The target is the bromodomain of human BAZ1A, also called ACF1, a subunit of chromatin remodelling complexes. The site is a mostly helical surface, edged by loops, where acidic and polar side chains lie among hydrophobic ones.

Target sequence: GGVHELSAFEQLVVELVRHDDSWPFLKLVSKIQVPDYYDIIKKPIALNIIREKVNKCEYKLASEFIDDIELMFSNCFEYNPRNTSEAKAGTRLQAFFHIQAQKL

The binder is an antibody Fv with a heavy chain (HC) and a light chain (LC).

Starting design: VH: QVQLQESGPGLVKPSQTLSLTCTVSGGSIDSGYSWHWIRQHPGKGLEWIGSIYYSGRTDYNPSLKSLVTISADTSKNQFSLKLSSVTAADTAVYYCARGPYTSDWHYYMDVWGQGTTVTVSS VL: DIQMTQSPSSVSASVGDRVTITCKASQSISSYVAWYQQKPGKAPEPLIYDASYLQSGVPSRFSGSGSGTDFTLTISSLQPEDFATYYCQQANSFPLTFGQGTKLEIK

Predicted structure:
Amino acid sequence: GGVHELSAFEQLVVELVRHDDSWPFLKLVSKIQVPDYYDIIKKPIALNIIREKVNKCEYKLASEFIDDIELMFSNCFEYNPRNTSEAKAGTRLQAFFHIQAQKL
Amino acid sequence: QVQLQESGPGLVKPSQTLSLTCTVSGGSIDSGYSWHWIRQHPGKGLEWIGSIYYSGRTDYNPSLKSLVTISADTSKNQFSLKLSSVTAADTAVYYCARGPYTSDWHYYMDVWGQGTTVTVSS
Amino acid sequence: DIQMTQSPSSVSASVGDRVTITCKASQSISSYVAWYQQKPGKAPEPLIYDASYLQSGVPSRFSGSGSGTDFTLTISSLQPEDFATYYCQQANSFPLTFGQGTKLEIK
Repeated sequence: GGVHELSAFEQLVVELVRHDDSWPFLKLVSKIQVPDYYDIIKKPIALNIIREKVNKCEYKLASEFIDDIELMFSNCFEYNPRNTSEAKAGTRLQAFFHIQAQKL
Repeated sequence: QVQLQESGPGLVKPSQTLSLTCTVSGGSIDSGYSWHWIRQHPGKGLEWIGSIYYSGRTDYNPSLKSLVTISADTSKNQFSLKLSSVTAADTAVYYCARGPYTSDWHYYMDVWGQGTTVTVSS
Repeated sequence: DIQMTQSPSSVSASVGDRVTITCKASQSISSYVAWYQQKPGKAPEPLIYDASYLQSGVPSRFSGSGSGTDFTLTISSLQPEDFATYYCQQANSFPLTFGQGTKLEIK
């Protein structure tokens, strides 16, 4: 908790957004474009939502922040077949996240 | 910080069902992680038993196939192991563990429970 | 199933020594290897994932390398708390499998 921890969460989210492989995760998946997504994924989340939660100080523990980011990747892997561009981007961004999360 | 704690009977008779529970604290079992059971036989290495994912899907070691069931109870923040028809060969220390969920099933355990000793003996 | 063979089975070493433990897979597993440390009476502790990345909180004297079938765990300057049993684990395919362990003992 505290101001320094919230700043660290913001910095990490910014690094994720800037990463080349962030494109599947920036915003929630459109139900119009992907009609079955919300039949399969019951706890949707995206980087814009996580960033908003950081800005509103909704994360009380680092573990809560980490868990939302891991959920984001898990949703990607659950919905998308392993050979898709989305799953491959997710794999690379998750690996980057695990390195950055050591700073928390 | 996430912590895992195994619980269950330490002594089980042959042919009975071994039933163990892993209680998760400091985090949620329905978060986007993978949850595993691993055992360690006396004087031997580690053996992966199976996994349950946040979605409810499971994978089991083929060597234990029809004998093992792993399930989750999100209301209690627990996941469980049932191993039927046990023999002395099932005597081991049983661990629950967690790891990140990945697209290629490349599971690395980043948190382990303390382990619980199960002896199968008449 | 992919067999993971560790060597040596045990090694006797002094504080300050450089120690290398190897793990050989029965078929190519790319970089999908993890390493764990286990002290007597305790659960395994994560050290390394994906062959070479340190888990959070692991001291920098630990390092991992390798790809394909041959993998190593190196402790650059052995400390008293490093005397333990070390296991490799392949994460290439199910079933997940572990090496038999390498016991690191004080000389």

Binder residues carry an HC or LC prefix, and all others are the target's. Numbering runs sequentially along each chain and follows no antibody scheme. All structures and outcomes here are computed predictions, untested by experiment.

The first mutant is LC Q55Y/L96W, which puts aromatic side chains into CDR-L2 and CDR-L3. The starting design cannot be placed reliably on the target, so the old residues have no assignable contacts. For this mutant, predicted binding remains just as poor. It finds no dependable position either, and the start remains the current lead.

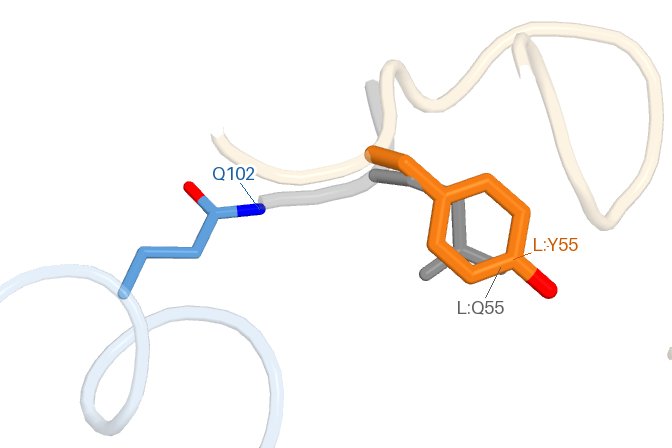
LC Q55Y and target Q102, with the old side chain in gray, the new in orange and the target residue in blue. In every panel, a dashed line is a polar contact in that particular model; the discussion ignores those that don't recur across predictions.

HC S103A removes a hydroxyl from a CDR-H3 serine whose contacts are likewise unknown. Against the current lead, the predicted advantage goes to the mutant, by a wide margin. The Fv now takes a defined position, with HC A103 resting against target F77. A methyl group plausibly suits that aromatic ring, whereas a buried hydroxyl needs a hydrogen-bond partner to make up for lost water. This mutant becomes the current lead.

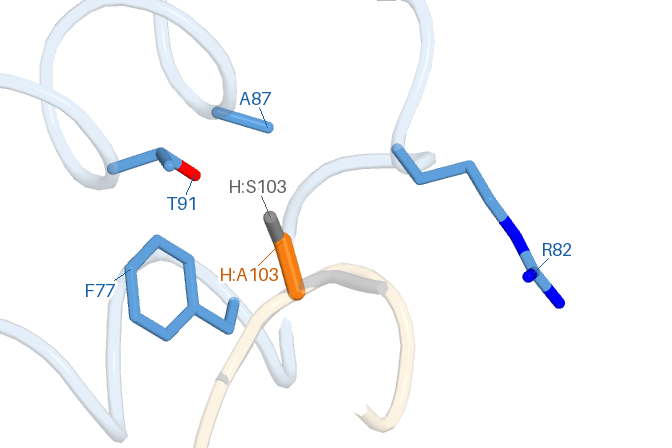
HC S103A with target F77, R82, A87 and T91.

HC A103G/LC Q55Y changes the alanine against F77 and a glutamine that grazes Q102. The mutant's affinity probably stays about level with the current lead, and neither replacement is kept. HC G103 only brushes F77, R82, T91 and Q94, LC Y55 makes no lasting contact, and HC D104 loses a salt bridge to R82. The tie suggests that neither the methyl nor that salt bridge is indispensable.

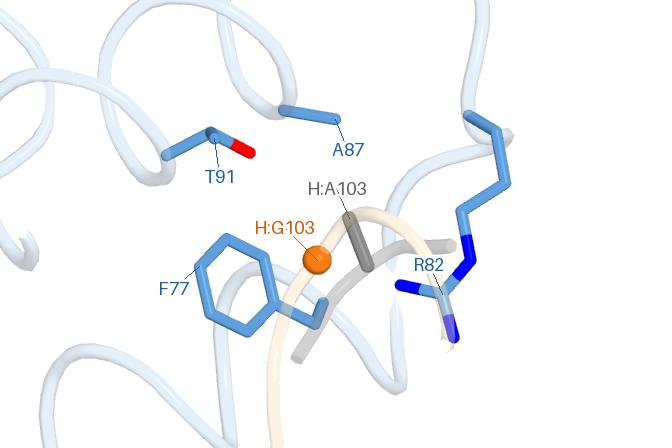
HC A103G with target F77, R82, A87 and T91.

HC A103S/LC S31Y/LC Q55Y alters the same two residues, beside F77 and Q102, plus a CDR-L1 serine with no stable contact. Binding probably deteriorates sharply, and the lead stands. The Fv again lacks a reliable placement. The return to the starting serine is a natural suspect, but its effect cannot be separated from those of the two tyrosines.

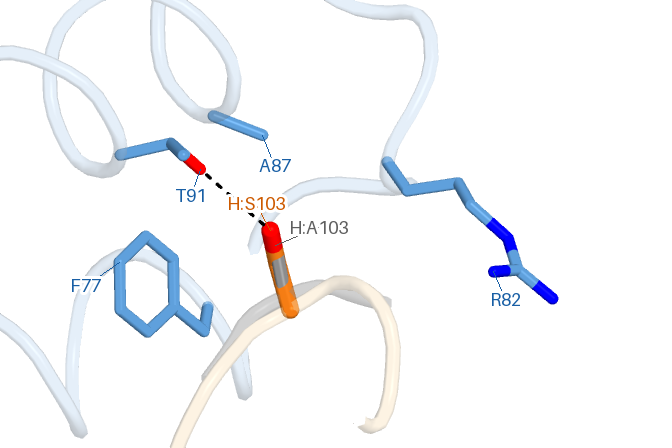
HC A103S with target F77, R82, A87 and T91.

In HC A103S/HC W105F/LC Q55Y, the residues beside F77 and Q102 change along with a CDR-H3 tryptophan that lies against R82. Against the current lead, predicted binding is roughly a tie, and the lead is retained. HC S103 touches F77 and hydrogen-bonds to T91, the smaller HC F105 hardly reaches R82, and LC Y55 has no consistent partner. Serine can therefore fit in some backgrounds, perhaps when T91 satisfies its hydroxyl.

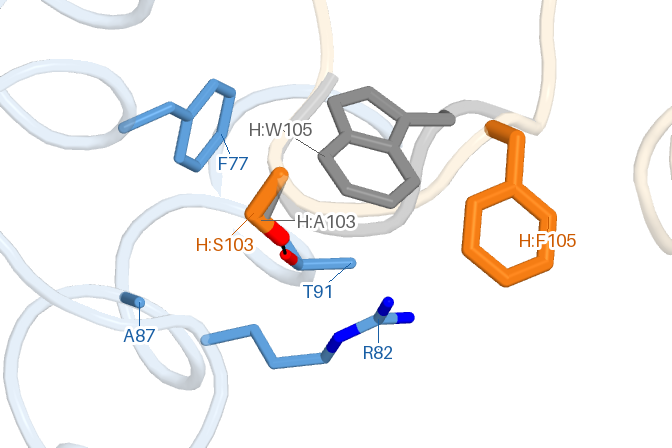
HC A103S/W105F with target F77, R82, A87 and T91.

LC D50S neutralizes a CDR-L2 aspartate that has no persistent contact with the target. The mutant's affinity probably rises above that of the current lead, which it replaces. The serine makes no stable contact either, so contacts do not explain the gain. Removing a negative charge may ease the approach to a site rich in acidic residues.

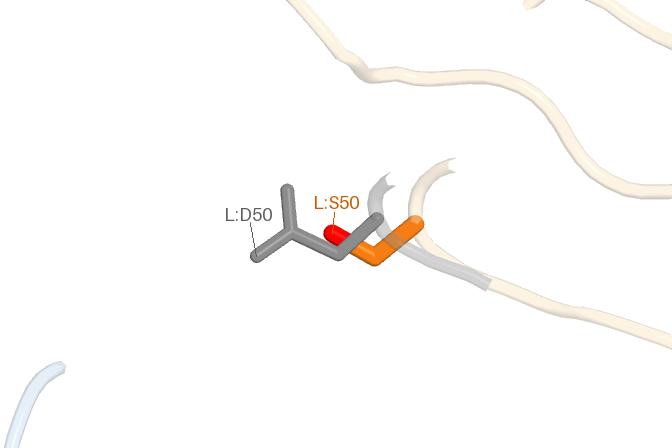
LC D50S, with no target residue near enough to draw.

HC A103L enlarges the side chain that sits against F77. For this mutant, binding probably weakens, and alanine stays. The leucine reaches F77, R82 and A87, while HC S31 gains contact with D67 and HC P100 with E70. However, HC Y101 comes away from F77. The extra bulk may shift the loop, trading a useful aromatic contact for less valuable ones.

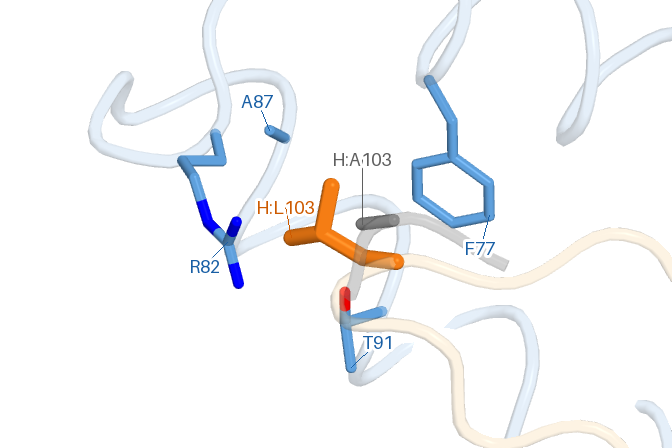
HC A103L with target F77, R82, A87 and T91.

HC S34Y puts a large ring in place of a CDR-H1 serine with no regular target partner. In predicted binding, the advantage lies with the current lead, which is kept. The tyrosine does not engage the target, but contacts change elsewhere. The HC G26 backbone gains a hydrogen bond to S63, and HC D30 gains packing and a backbone hydrogen bond with K43. Meanwhile HC G32 and HC Y54 lose their hydrogen bonds to S74, and HC Y54 also stops resting against it. The ring may nudge the heavy-chain loops out of a better fit around S74.

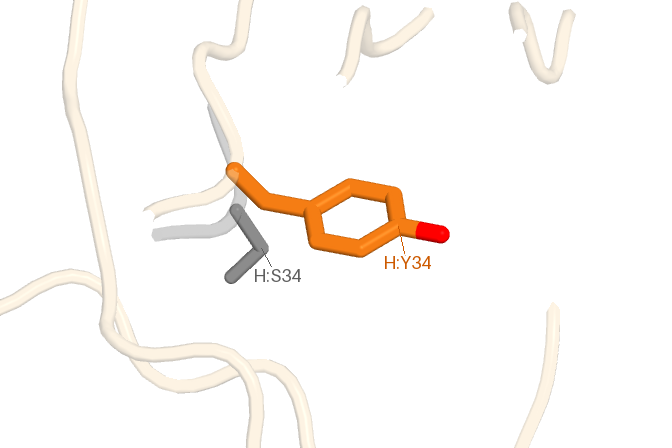
HC S34Y, with no target residue near enough to draw.

LC Y32W/Q55Y changes a CDR-L1 tyrosine without stable target contacts and the glutamine that skims Q102. Affinity probably climbs above that of the current lead, and both replacements are carried forward. Neither new side chain holds a contact with the target, so any benefit is presumably indirect, perhaps through loop packing. LC Q55Y brings no gain in the earlier combinations, but neither replacement is tested alone and the credit belongs to the pair.

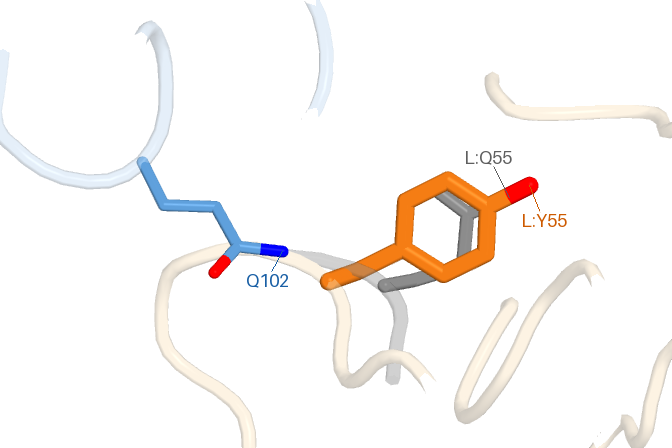
LC Q55Y with target Q102.

HC A103S/HC H106R/LC W32Y replaces the alanine on F77 and two residues with no lasting target contact, one of them a CDR-H3 histidine. Binding probably deteriorates severely, so the lead is unchanged. No reliable bound arrangement emerges, leaving no contacts to interpret. The arginine could bring unwelcome positive charge near R82, although either reversion could also contribute.

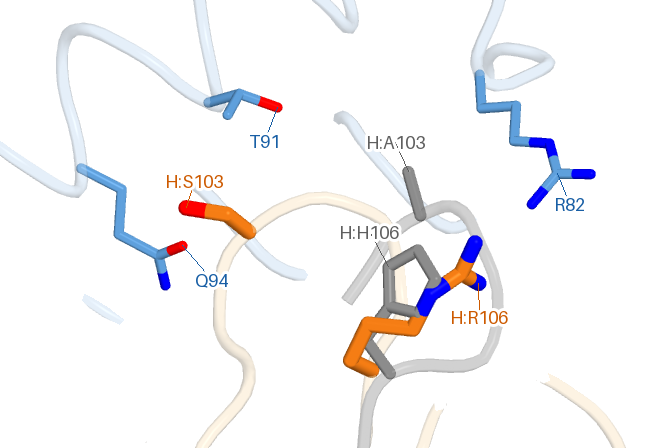
HC A103S/H106R with target R82, T91 and Q94, the old binder overlaid on the new pose.

LC Y53V shrinks a CDR-L2 residue that leans on I99. The comparison with the current lead is a predicted near tie, and the tyrosine is retained. Valine still meets I99, although HC W105 loses its packing against R82. A modest hydrophobic side chain seems sufficient for this nonpolar spot.

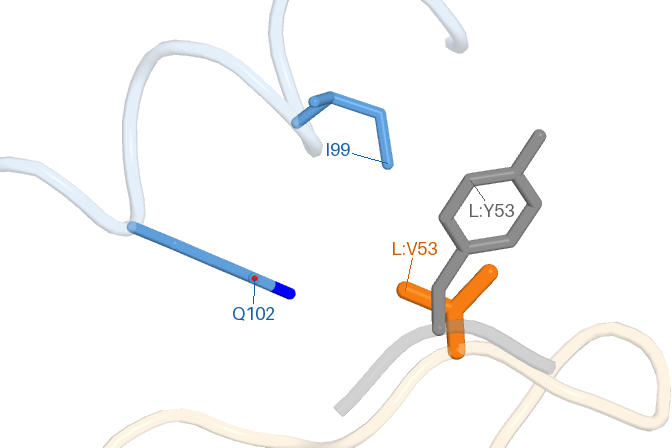
LC Y53V with target I99 and Q102.

HC A103T/LC W32Y/LC S50D puts a branched residue in place of the alanine against F77 and reverts two light-chain positions that lack stable contacts. Affinity probably sinks far below that of the current lead, and the mutant is dropped. HC T103 touches F77 and R82, with a backbone hydrogen bond to the latter, while the light-chain pair still does not engage. These contacts do not account for the loss. Undoing earlier light-chain gains is a plausible cause, and threonine's own effect is unresolved.

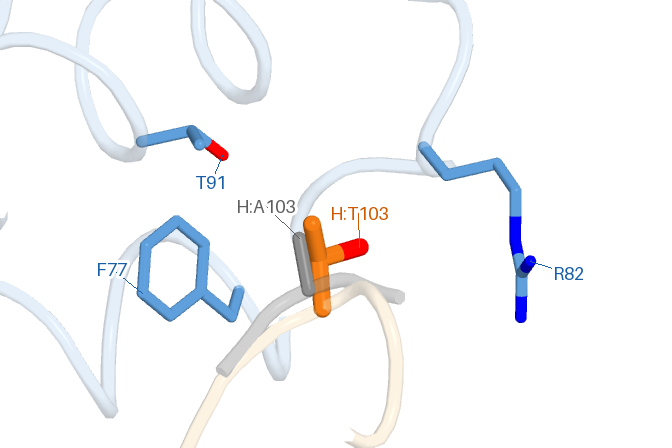
HC A103T with target F77, R82 and T91.

LC L54S changes a CDR-L2 leucine whose backbone hydrogen-bonds to Q102. Binding probably persists about unchanged, and the lead keeps its leucine. The serine preserves the hydrogen bond, as expected for an interaction made by the main chain. HC W105 again slips off R82 with little apparent cost.

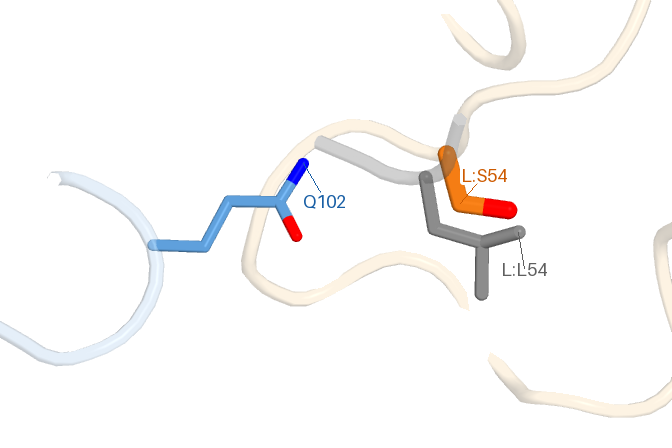
LC L54S with target Q102.

HC A103S/LC S31R/LC W32Y changes the alanine against F77 and two CDR-L1 residues without persistent target contacts. The predicted binding advantage goes to the current lead, which stays. HC S103 again contacts F77 and hydrogen-bonds to T91, while neither light-chain residue finds a steady partner. Since the same serine arrangement is tolerated in an earlier mutant, the CDR-L1 replacements may contribute to the loss, but none of the three is isolated.

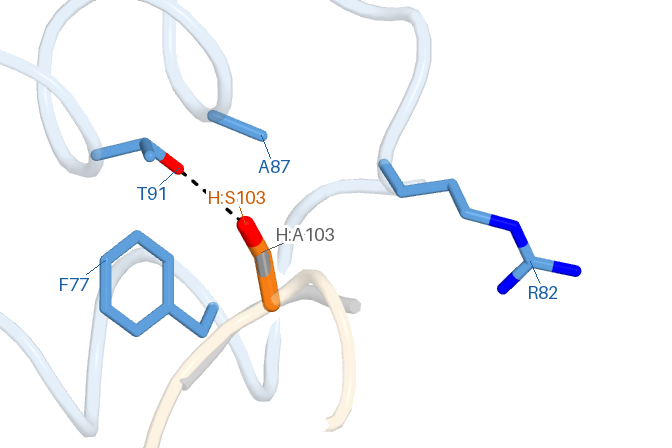
HC A103S with target F77, R82, A87 and T91.

The best design overall carries HC S103A and LC Y32W/D50S/Q55Y. It is predicted to bind far better than the start, with moderate confidence in the modelled interface.

Final design: VH: QVQLQESGPGLVKPSQTLSLTCTVSGGSIDSGYSWHWIRQHPGKGLEWIGSIYYSGRTDYNPSLKSLVTISADTSKNQFSLKLSSVTAADTAVYYCARGPYTADWHYYMDVWGQGTTVTVSS VL: DIQMTQSPSSVSASVGDRVTITCKASQSISSWVAWYQQKPGKAPEPLIYSASYLYSGVPSRFSGSGSGTDFTLTISSLQPEDFATYYCQQANSFPLTFGQGTKLEIK

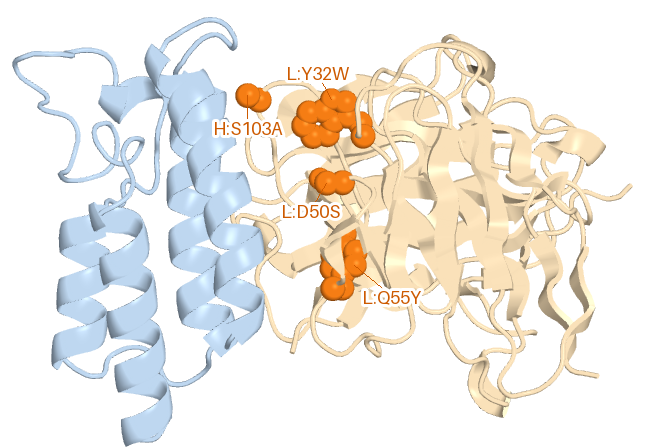
The final complex, with the target in pale blue, the binder in pale orange and side chains that differ from the start as orange spheres.

The predictions favor a binder that meets the acidic helix with tyrosines and complementary polar groups. HC Y33 lies against D67 and E70, HC Y54 engages L71, S74 and N75, and HC Y101 spans S74, F77 and E78. HC S55 hydrogen-bonds to E78, and salt bridges join HC R57 to E78 and HC D30 to K43. These binder positions are never varied, so their importance is inferred from the structure.

Beside F77, the predictions favor a small residue at HC 103. Alanine is the best-supported choice, glycine and serine are tolerated in some combinations, and leucine fares worse. HC D104 and HC W105 rest against R82, though the tryptophan contact appears dispensable. Toward the target's C-terminus, LC Y49 meets H98 and Q102, either tyrosine or valine at LC 53 covers I99, and LC 54 reaches Q102 through its backbone.

Away from direct contact, the predictions prefer serine to aspartate at LC 50 and favor LC W32 together with LC Y55. They argue against bulk at HC 34 or HC 103, where the contacts gained come at the expense of those around S74 or F77.